Tuning a helical minibinder against FliW

The target was the flagellar assembly factor FliW, from Bacillaceae: MVIQTKYHGEMNLDEKEVLHFPSGIPGFLEEKKFVLVPLDHNSPFVILQSIRSADLGFVVVNPFDFTQEYEFKLSDGEKERLQIEDNFSISVYTILTLKEPFEESTVNLQGPIIINENKKLAKQIILSDSTYTTKHKLFIEKTAK

The starting design was an 88-residue minibinder: LYELFLELRRLHEEVMRLKKEGRSVSEPIERFKEAVRRVTSDRAFRERVFSMLDGTERAVNAGSPDDVVRLYALAVALRIYRTALRNQ

This is the structural model for those sequences.
């Protein structure tokens, strides 16, 4: 299939790679289909690109690559909605907010995107009972002393 | 590696300025690559960083949105940061 993307222009994609968000994404409830498109094969950044809307692409990252203590439990309801049967087929991403200067950029640890890779089902969940923030800074600025 | 992080900030500022002026970014990118070579001989690290720096140059030459250039800069920064954490 051929789509228009925010960062990669026109792309030809395999329909099997399409992720289904039955509930959409908060703020974009009518956006039901996305694809993950890496920025570059050596980059940690991936674009969660809307199939329908070329201008809608979230920059996402694997939160476990820079937040070793990040953890949460999926409720039985969320597991059921995502048809999750085991942990081996789960991917987790968090949405990046890009800032200038770039070291002020943040990730939304309160609202991870959970993907069942086998079923191609996904959802952004909200960790309402956690202390995680929506604006977690990617790195700590060091003062040279 | 802290020194590379400071150099990256300077590189990014220069790249954004030159992009706005419609000028080549090749020279400052090559200067930063040399700085990386002076700090480490790790081939995997160099390849990842240089690939993203090359991505920066391609994005500028293609007239890509500023956010694409910023994402490449952030990717380099994260690679440096994660390498520094691993070495501790």
């Amino acid at each position: 299939m051929v789509i228009q993307t925010k960062y990669h222009g026109e792309m030809n994609l395999d329909e099997k790679e399409v992720l289904h968000f039955p509930s959409g994404i908060p703020g974009f409830l009518e956006e039901k289909k996305f694809v993950l498109v890496p920025l570059d094969h050596n980059s940690p950044f991936v674009i969660l690109q809307s199939i329908r809307s070329a201008d809608l692409g979230f920059v996402v990252v694997n939160p476990f690559d820079f937040t070793q203590e990040y953890e949460f439990k999926l409720s039985d309801g969320e597991k059921e909605r995502l048809q999750i049967e085991d942990n081996f087929s789960i991917s987790v991403y968090t949405i990046l907010t890009l800032k200038e200067p770039f070291e002020e950029s943040t990730v939304n640890l309160q609202g991870p995107i959970i993907i069942n890779e086998n079923k191609k089902l996904a959802k952004q969940i909200i960790l309402s009972d956690s202390t995680y923030t929506t604006k977690h800074k990617l790195f700590i600025e060091k003062t040279a002393k | 590696l802290y020194e590379l992080f400071l150099e990256l900030r300077r590189l990014h500022e220069e790249v954004m300025r030159l992009k706005k002026e419609g000028r080549s970014v090749s020279e400052p990118i090559e200067r930063f690559k040399e700085a990386v070579r002076r700090v480490t001989s790790d081939r995997a690290f160099r390849e990842r960083v240089f690939s993203m720096l090359d991505g920066t140059e391609r994005a500028v030459n293609a007239g890509s949105p500023d956010d694409v250039v910023r994402l490449y800069a952030l990717a380099v920064a994260l690679r440096i940061y994660r390498t520094a954490l691993r070495n501790q």

The site on FliW was a hydrophobic patch including Phe45, Val59, Leu96, Leu98, Phe102, Leu138 and Phe139, bordered by polar residues such as Asp40, Asn42, Asp65, Glu100 and Glu103. The binder laid helix 4 across the patch, with helices 1 and 3 touching its edges. All structures and binding outcomes here came from computation, not experiment. Each mutant was built from the best binder so far, called the reference, and compared with it.

With Leu71→Ser, in helix 4, predicted affinity fell sharply. The leucine had nestled against FliW's Leu39, Phe45, Val59 and Leu98, whereas the mutant could not be placed reliably on the target. A small polar side chain was probably a poor match for that greasy surface.

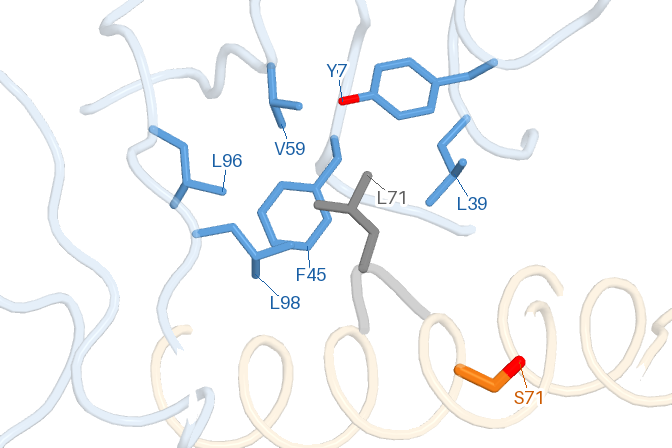
Leu71→Ser is overlaid on the earlier design's pose near FliW's Phe45, Val59 and Leu98, with the old side chain gray, the new one orange and target residues blue. Only one of the repeated predictions is pictured each time, with dashes for its possible hydrogen bonds; a bond that most other predictions lack is treated as absent in the text.

Combining Ser51→Val, Leu71→Glu, Tyr72→Phe and Ala77→Glu had a strongly negative predicted effect, and no trustworthy complex emerged. In helix 3, Ser51 had hydrogen-bonded to FliW's Asn42, which a valine side chain cannot do. Both glutamates put charge at positions that had faced hydrophobic residues, a plausible cost, although no single mutation could be blamed.

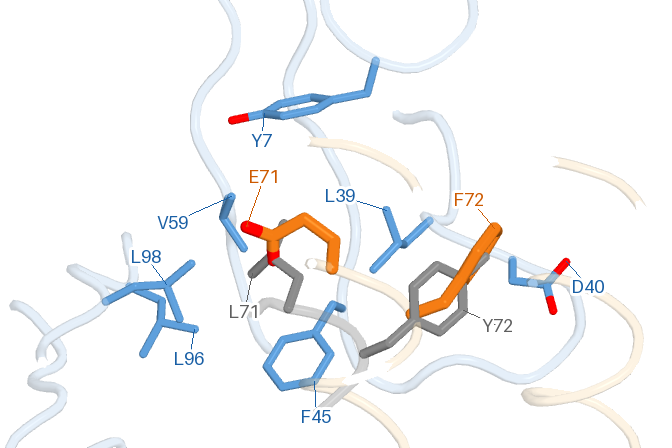
Leu71→Glu and Tyr72→Phe are shown with FliW's Leu39, Asp40, Phe45 and Leu98.

Predicted affinity also fell steeply for Arg58→Asn, Arg70→Tyr, Tyr72→Trp and Leu78→Ala, whose binding mode was left uncertain. The arginines had formed salt bridges with FliW's Asp40 and Glu100, respectively, and the leucine had touched its Phe45, Leu138 and Phe139. Removing charge pairing and hydrophobic bulk together may have been too much.

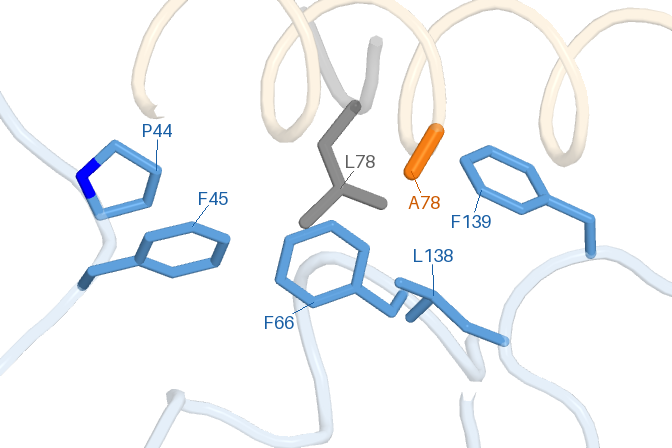
Leu78→Ala is shown with FliW's Phe45, Leu138 and Phe139.

The predicted effect of Leu71→Phe was negative. The ring kept the leucine's partners and added FliW's Leu96, so lost contacts did not explain the result. A flat, rigid side chain may simply have fitted less well.

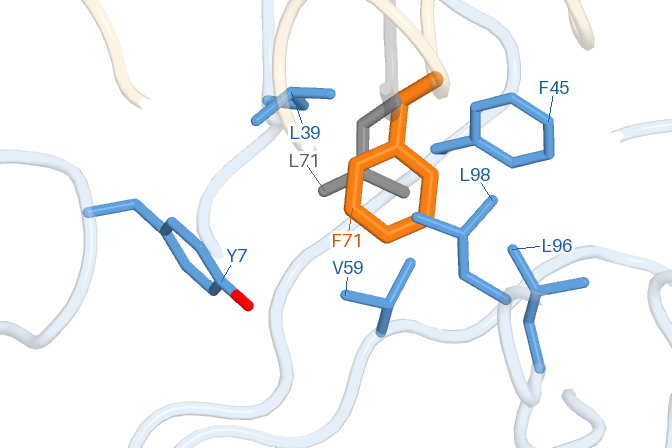
Leu71→Phe appears among FliW's Leu39, Phe45, Val59, Leu96 and Leu98.

Leu74→Tyr, a turn further along helix 4, left predicted affinity about the same and was not kept. The leucine had contacted FliW's Phe45, Leu96, Phe102, Leu138 and Phe139. Tyrosine retained the target's Phe45 and Phe102 but otherwise turned toward its Leu98 and Lys99, hydrogen-bonding to the Lys99 backbone and to Glu100. Those bonds may have offset the lost packing.

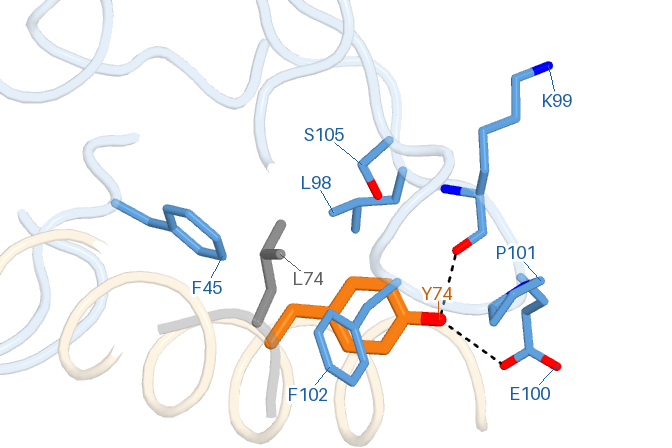
Leu74→Tyr is drawn with FliW's Phe45, Lys99, Glu100 and Phe102.

Next door, Ala75→Ser raised predicted affinity and became the reference. Alanine had rested against FliW's Pro44 and Phe45; serine still touched Phe45 and formed a hydrogen bond with the target's Ser43. The binder's Met52 also came against FliW's Asn42. A small hydroxyl seemed to suit this boundary between the hydrophobic patch and a polar loop.

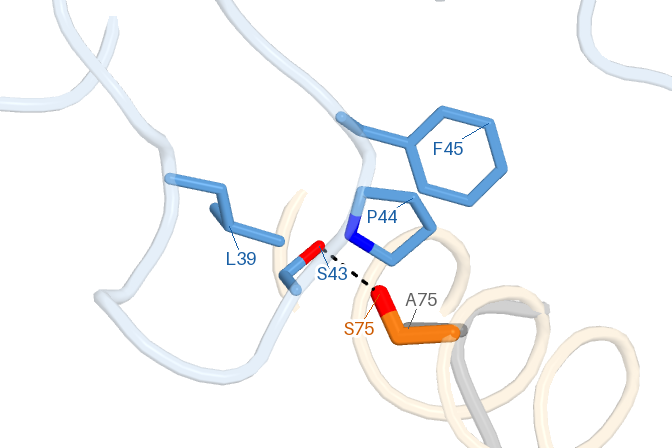
Ala75→Ser is shown beside FliW's Ser43, Pro44 and Phe45.

On that background, Leu74→Phe had a negative predicted effect. Much like tyrosine, the ring moved toward FliW's Leu98 and Lys99, giving up its Leu96, Ser105, Leu138 and Phe139. Phenylalanine has no hydroxyl to make compensating hydrogen bonds, which could explain the difference.

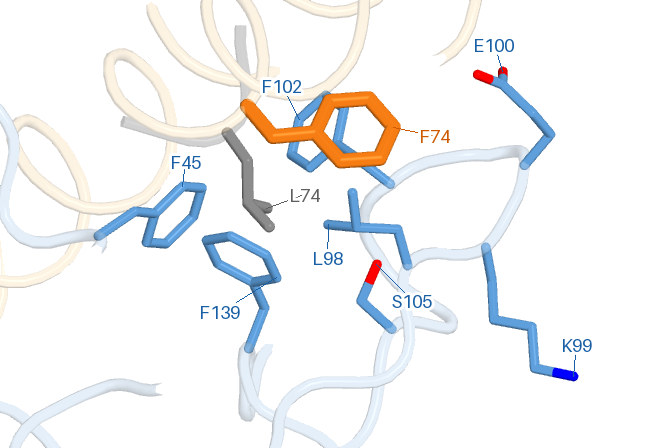
Leu74→Phe appears with FliW's Phe45, Leu98, Lys99 and Phe102.

Predicted affinity rose with Met52→Leu, in helix 3, and this mutation joined Ser75 in the reference. Leucine preserved methionine's contacts with FliW's Asn42 and Ser43 and also reached its Asp40. New hydrogen bonds linked the binder's Tyr72 to the target's Asp40, and the binder's Arg79 to the target's Asn42 backbone. The less flexible side chain may have helped this loop settle against the binder.

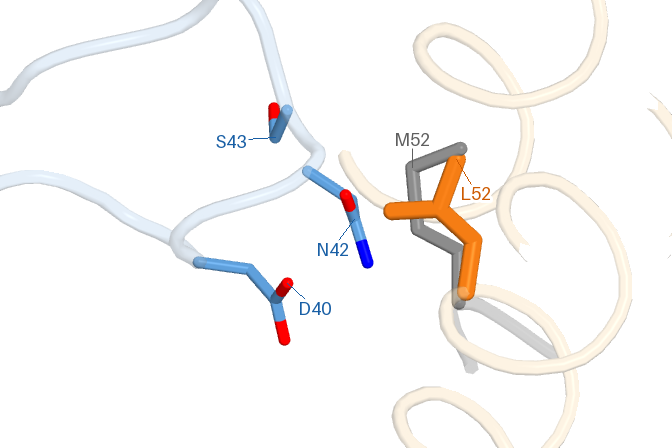
Met52→Leu is shown with FliW's Asp40, Asn42 and Ser43.

When Leu74→Phe was tried with Leu52 in place, predicted affinity fell. The ring again lay along FliW's Leu98 and Lys99, away from its Leu138 and Phe139. The salt bridge from the binder's Arg58 to the target's Asp40 also disappeared.

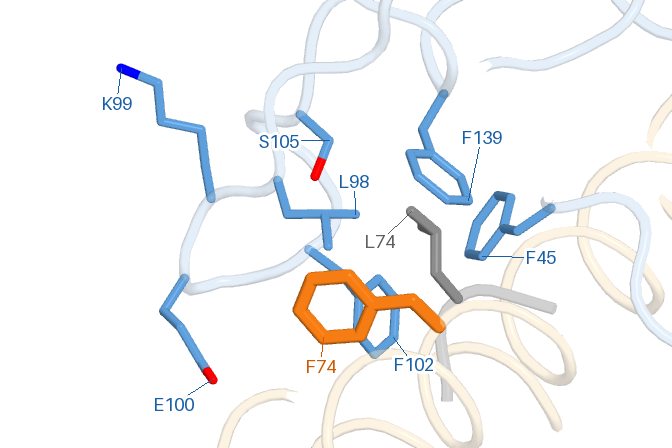
Leu74→Phe is drawn with FliW's Leu98, Lys99, Glu100 and Phe139.

A mutant combining Phe5→Tyr and Leu8→Phe in helix 1 with Leu71→Met and Ala77→Met in helix 4 had a negative predicted effect. Met71 reached FliW's Tyr7 and Ile47 but let go of its Phe45, while Tyr5 traded the target's Glu103 for Glu141. Binder positions 8 and 77 kept their partners. The added bulk may have disturbed the fit, but the individual contributions could not be separated.

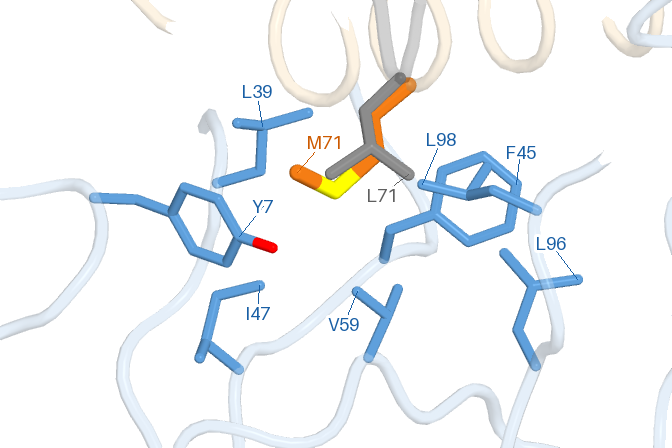
Leu71→Met appears among FliW's Tyr7, Phe45, Ile47, Val59 and Leu98.

Together, Arg9→Tyr, Arg58→Tyr, Leu71→Lys and Ala73→Thr caused a large fall in predicted affinity, with no dependable bound arrangement. The arginines had paired with FliW's Glu103 and Asp40, and tyrosine cannot make such salt bridges. Lysine, meanwhile, brought charge to a hydrophobic contact. Either kind of change could have contributed.

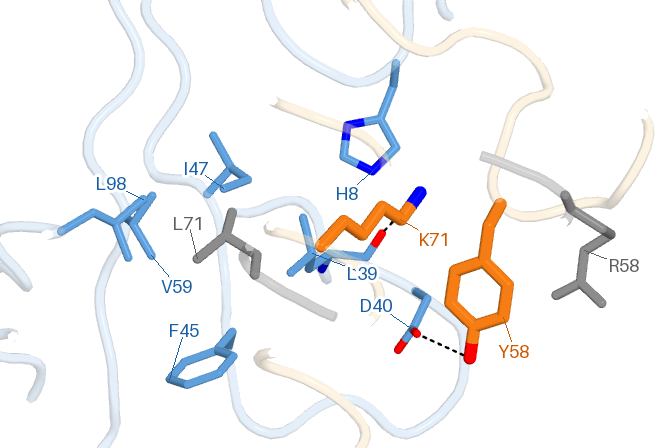
Leu71→Lys and Arg58→Tyr are shown with FliW's Asp40, Phe45, Val59 and Leu98.

For Leu71→Trp alone, the predicted effect was negative. Tryptophan kept the leucine's partners, reached FliW's Leu96 and hydrogen-bonded to its Tyr7. However, the binder's Tyr72 lost the target's Leu39, and the binder's Leu74 lost the target's Leu96. The large ring apparently gained contacts at its neighbors' expense.

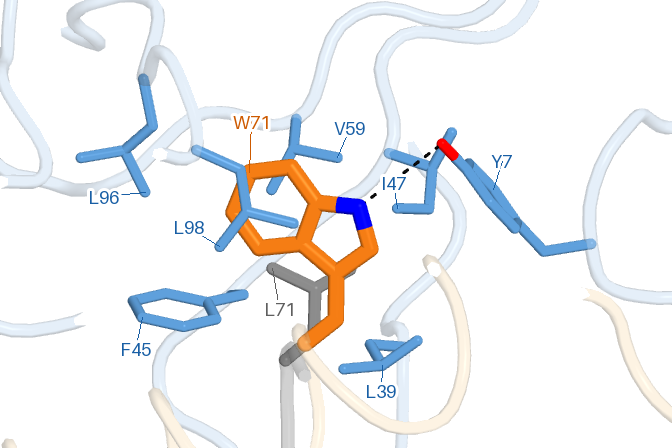
Leu71→Trp is drawn with FliW's Tyr7, Phe45, Val59 and Leu96.

Tyr72→Ile, also in helix 4, lowered predicted affinity. Tyrosine had lain against FliW's Leu39 and Asp40 and hydrogen-bonded to the latter, whereas isoleucine only grazed Leu39. The binder's Arg58 lost its salt bridge too. Isoleucine probably lacked both the reach and the polar tip to engage this loop.

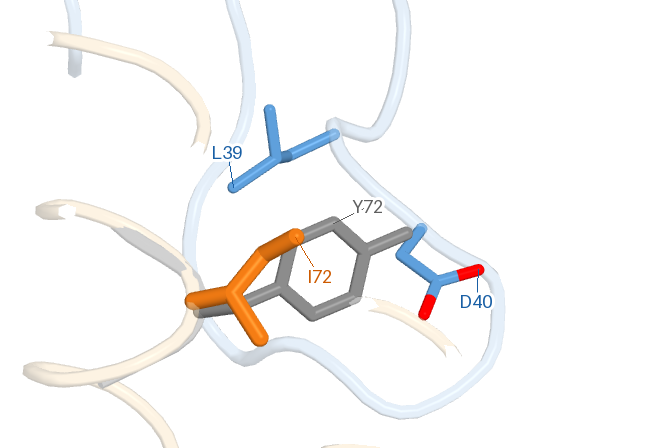
Tyr72→Ile is shown beside FliW's Leu39 and Asp40.

The combination of Phe5→Asp, Leu74→Phe, Leu78→Ile and Leu85→Lys had a positive predicted effect, and all four mutations entered the reference. This time Phe74 stayed against FliW's Leu138 and Phe139, while also touching its Phe45, Phe102 and Ser105. One helical turn away, Ile78 kept the target's Phe45 and Phe139 and added its Phe66.

The binder's Asp5 gave up phenylalanine's contacts with FliW's Glu103 and Phe139, and position 85 had no lasting contact before or after. Perhaps the changes at binder positions 78 or 5 made room for the ring near the target's Phe139, but neither was tested alone.

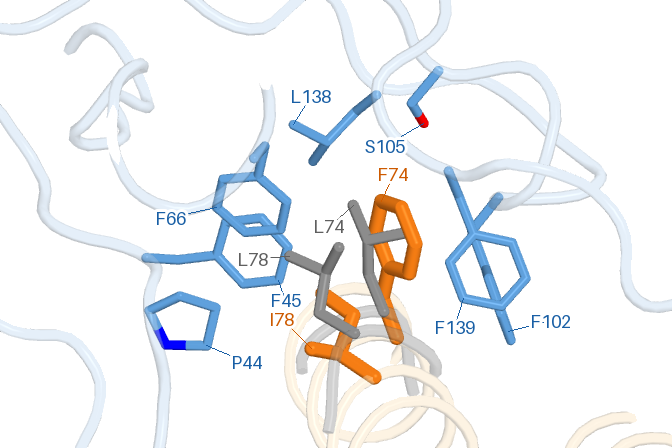
Leu74→Phe and Leu78→Ile appear with FliW's Phe45, Phe66, Phe102, Leu138 and Phe139.

With the reversion Phe74→Leu, predicted affinity fell sharply. Leucine touched much the same surface, exchanging FliW's Ser105 for Leu96, and the binder's Pro65 lost its contact with the target's Tyr7. These modest changes did not fully explain so large a drop, though the ring may have filled the space better. The reversion did isolate Phe74: a residue disfavored in earlier backgrounds was important in this one.

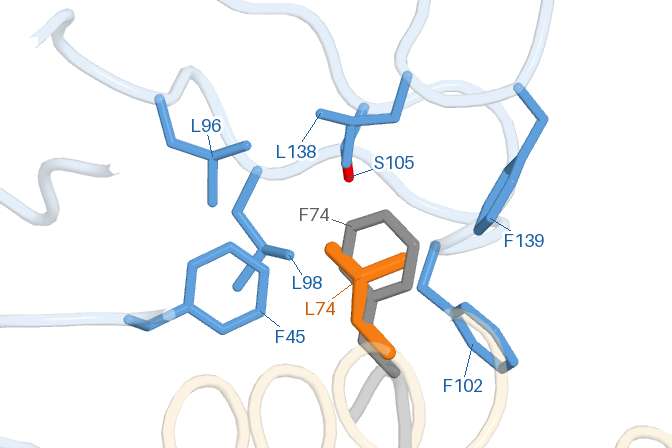
Phe74→Leu is shown with FliW's Phe45, Leu96, Phe102, Ser105 and Phe139.

For Asp5→Trp, Arg70→Glu, Ile78→Val and Tyr81→Arg, the predicted effect was strongly negative. Glu70 replaced a salt bridge to FliW's Glu100 with a close approach of like charges. The shorter Val78 touched the target's Pro44 and Phe66 but lost its Phe45 and Phe139. The binder's Trp5 and Arg81 both touched that Phe139, and Arg81 hydrogen-bonded to the backbone of FliW's Ile140, while the binder's Arg82 lost its bond to the target's Asp65 backbone. Repulsion and thinner packing were likely costs, though neither was isolated.

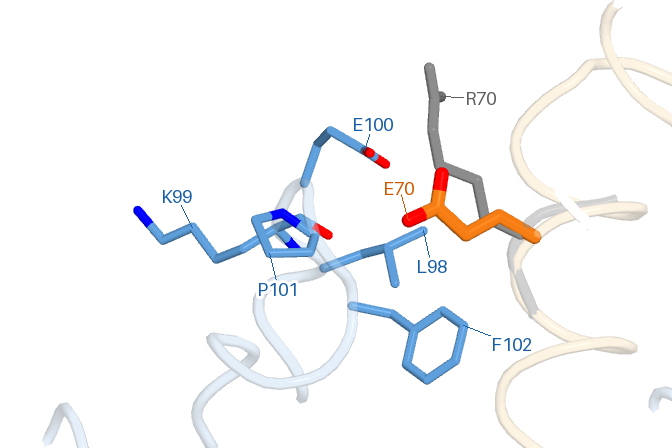
Arg70→Glu is drawn with FliW's Leu98, Glu100 and Phe102.

The best design overall carried Phe5→Asp, Met52→Leu, Leu74→Phe, Ala75→Ser, Leu78→Ile and Leu85→Lys, and its predicted affinity was far above that of the start. Its sequence was: LYELDLELRRLHEEVMRLKKEGRSVSEPIERFKEAVRRVTSDRAFRERVFSLLDGTERAVNAGSPDDVVRLYAFSVAIRIYRTAKRNQ

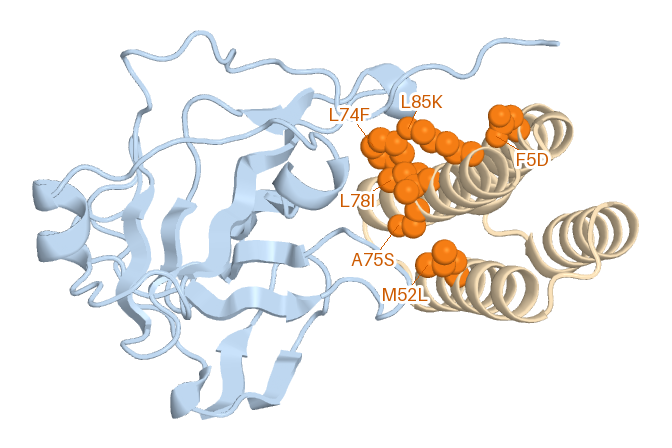
The whole final complex is shown with FliW pale blue, the binder pale orange and the side chains that differ from the start as orange spheres.

Against FliW, the predictions favored a hydrophobic face on helix 4, built from binder positions 71, 74 and 78 around the target's Phe45. Position 71 did best with leucine, ahead of both serine and larger aromatics. Position 74 favored phenylalanine only alongside Ile78, Asp5 and Lys85, where the ring could lie against FliW's Leu138 and Phe139. Position 78 carried leucine or isoleucine in every reference.

Around that core, the predictions favored the binder's Leu52, Tyr72 and Ser75 against FliW's loop from Leu39 to Ser43, supplying compact packing and hydroxyls for hydrogen bonds. The best design also kept its Arg9 and Arg70 opposite the target's Glu103 and Glu100. Charge at binder position 71, an acid at 70 and a smaller side chain at 78 all looked worth avoiding, although each appeared only in combination with other mutations.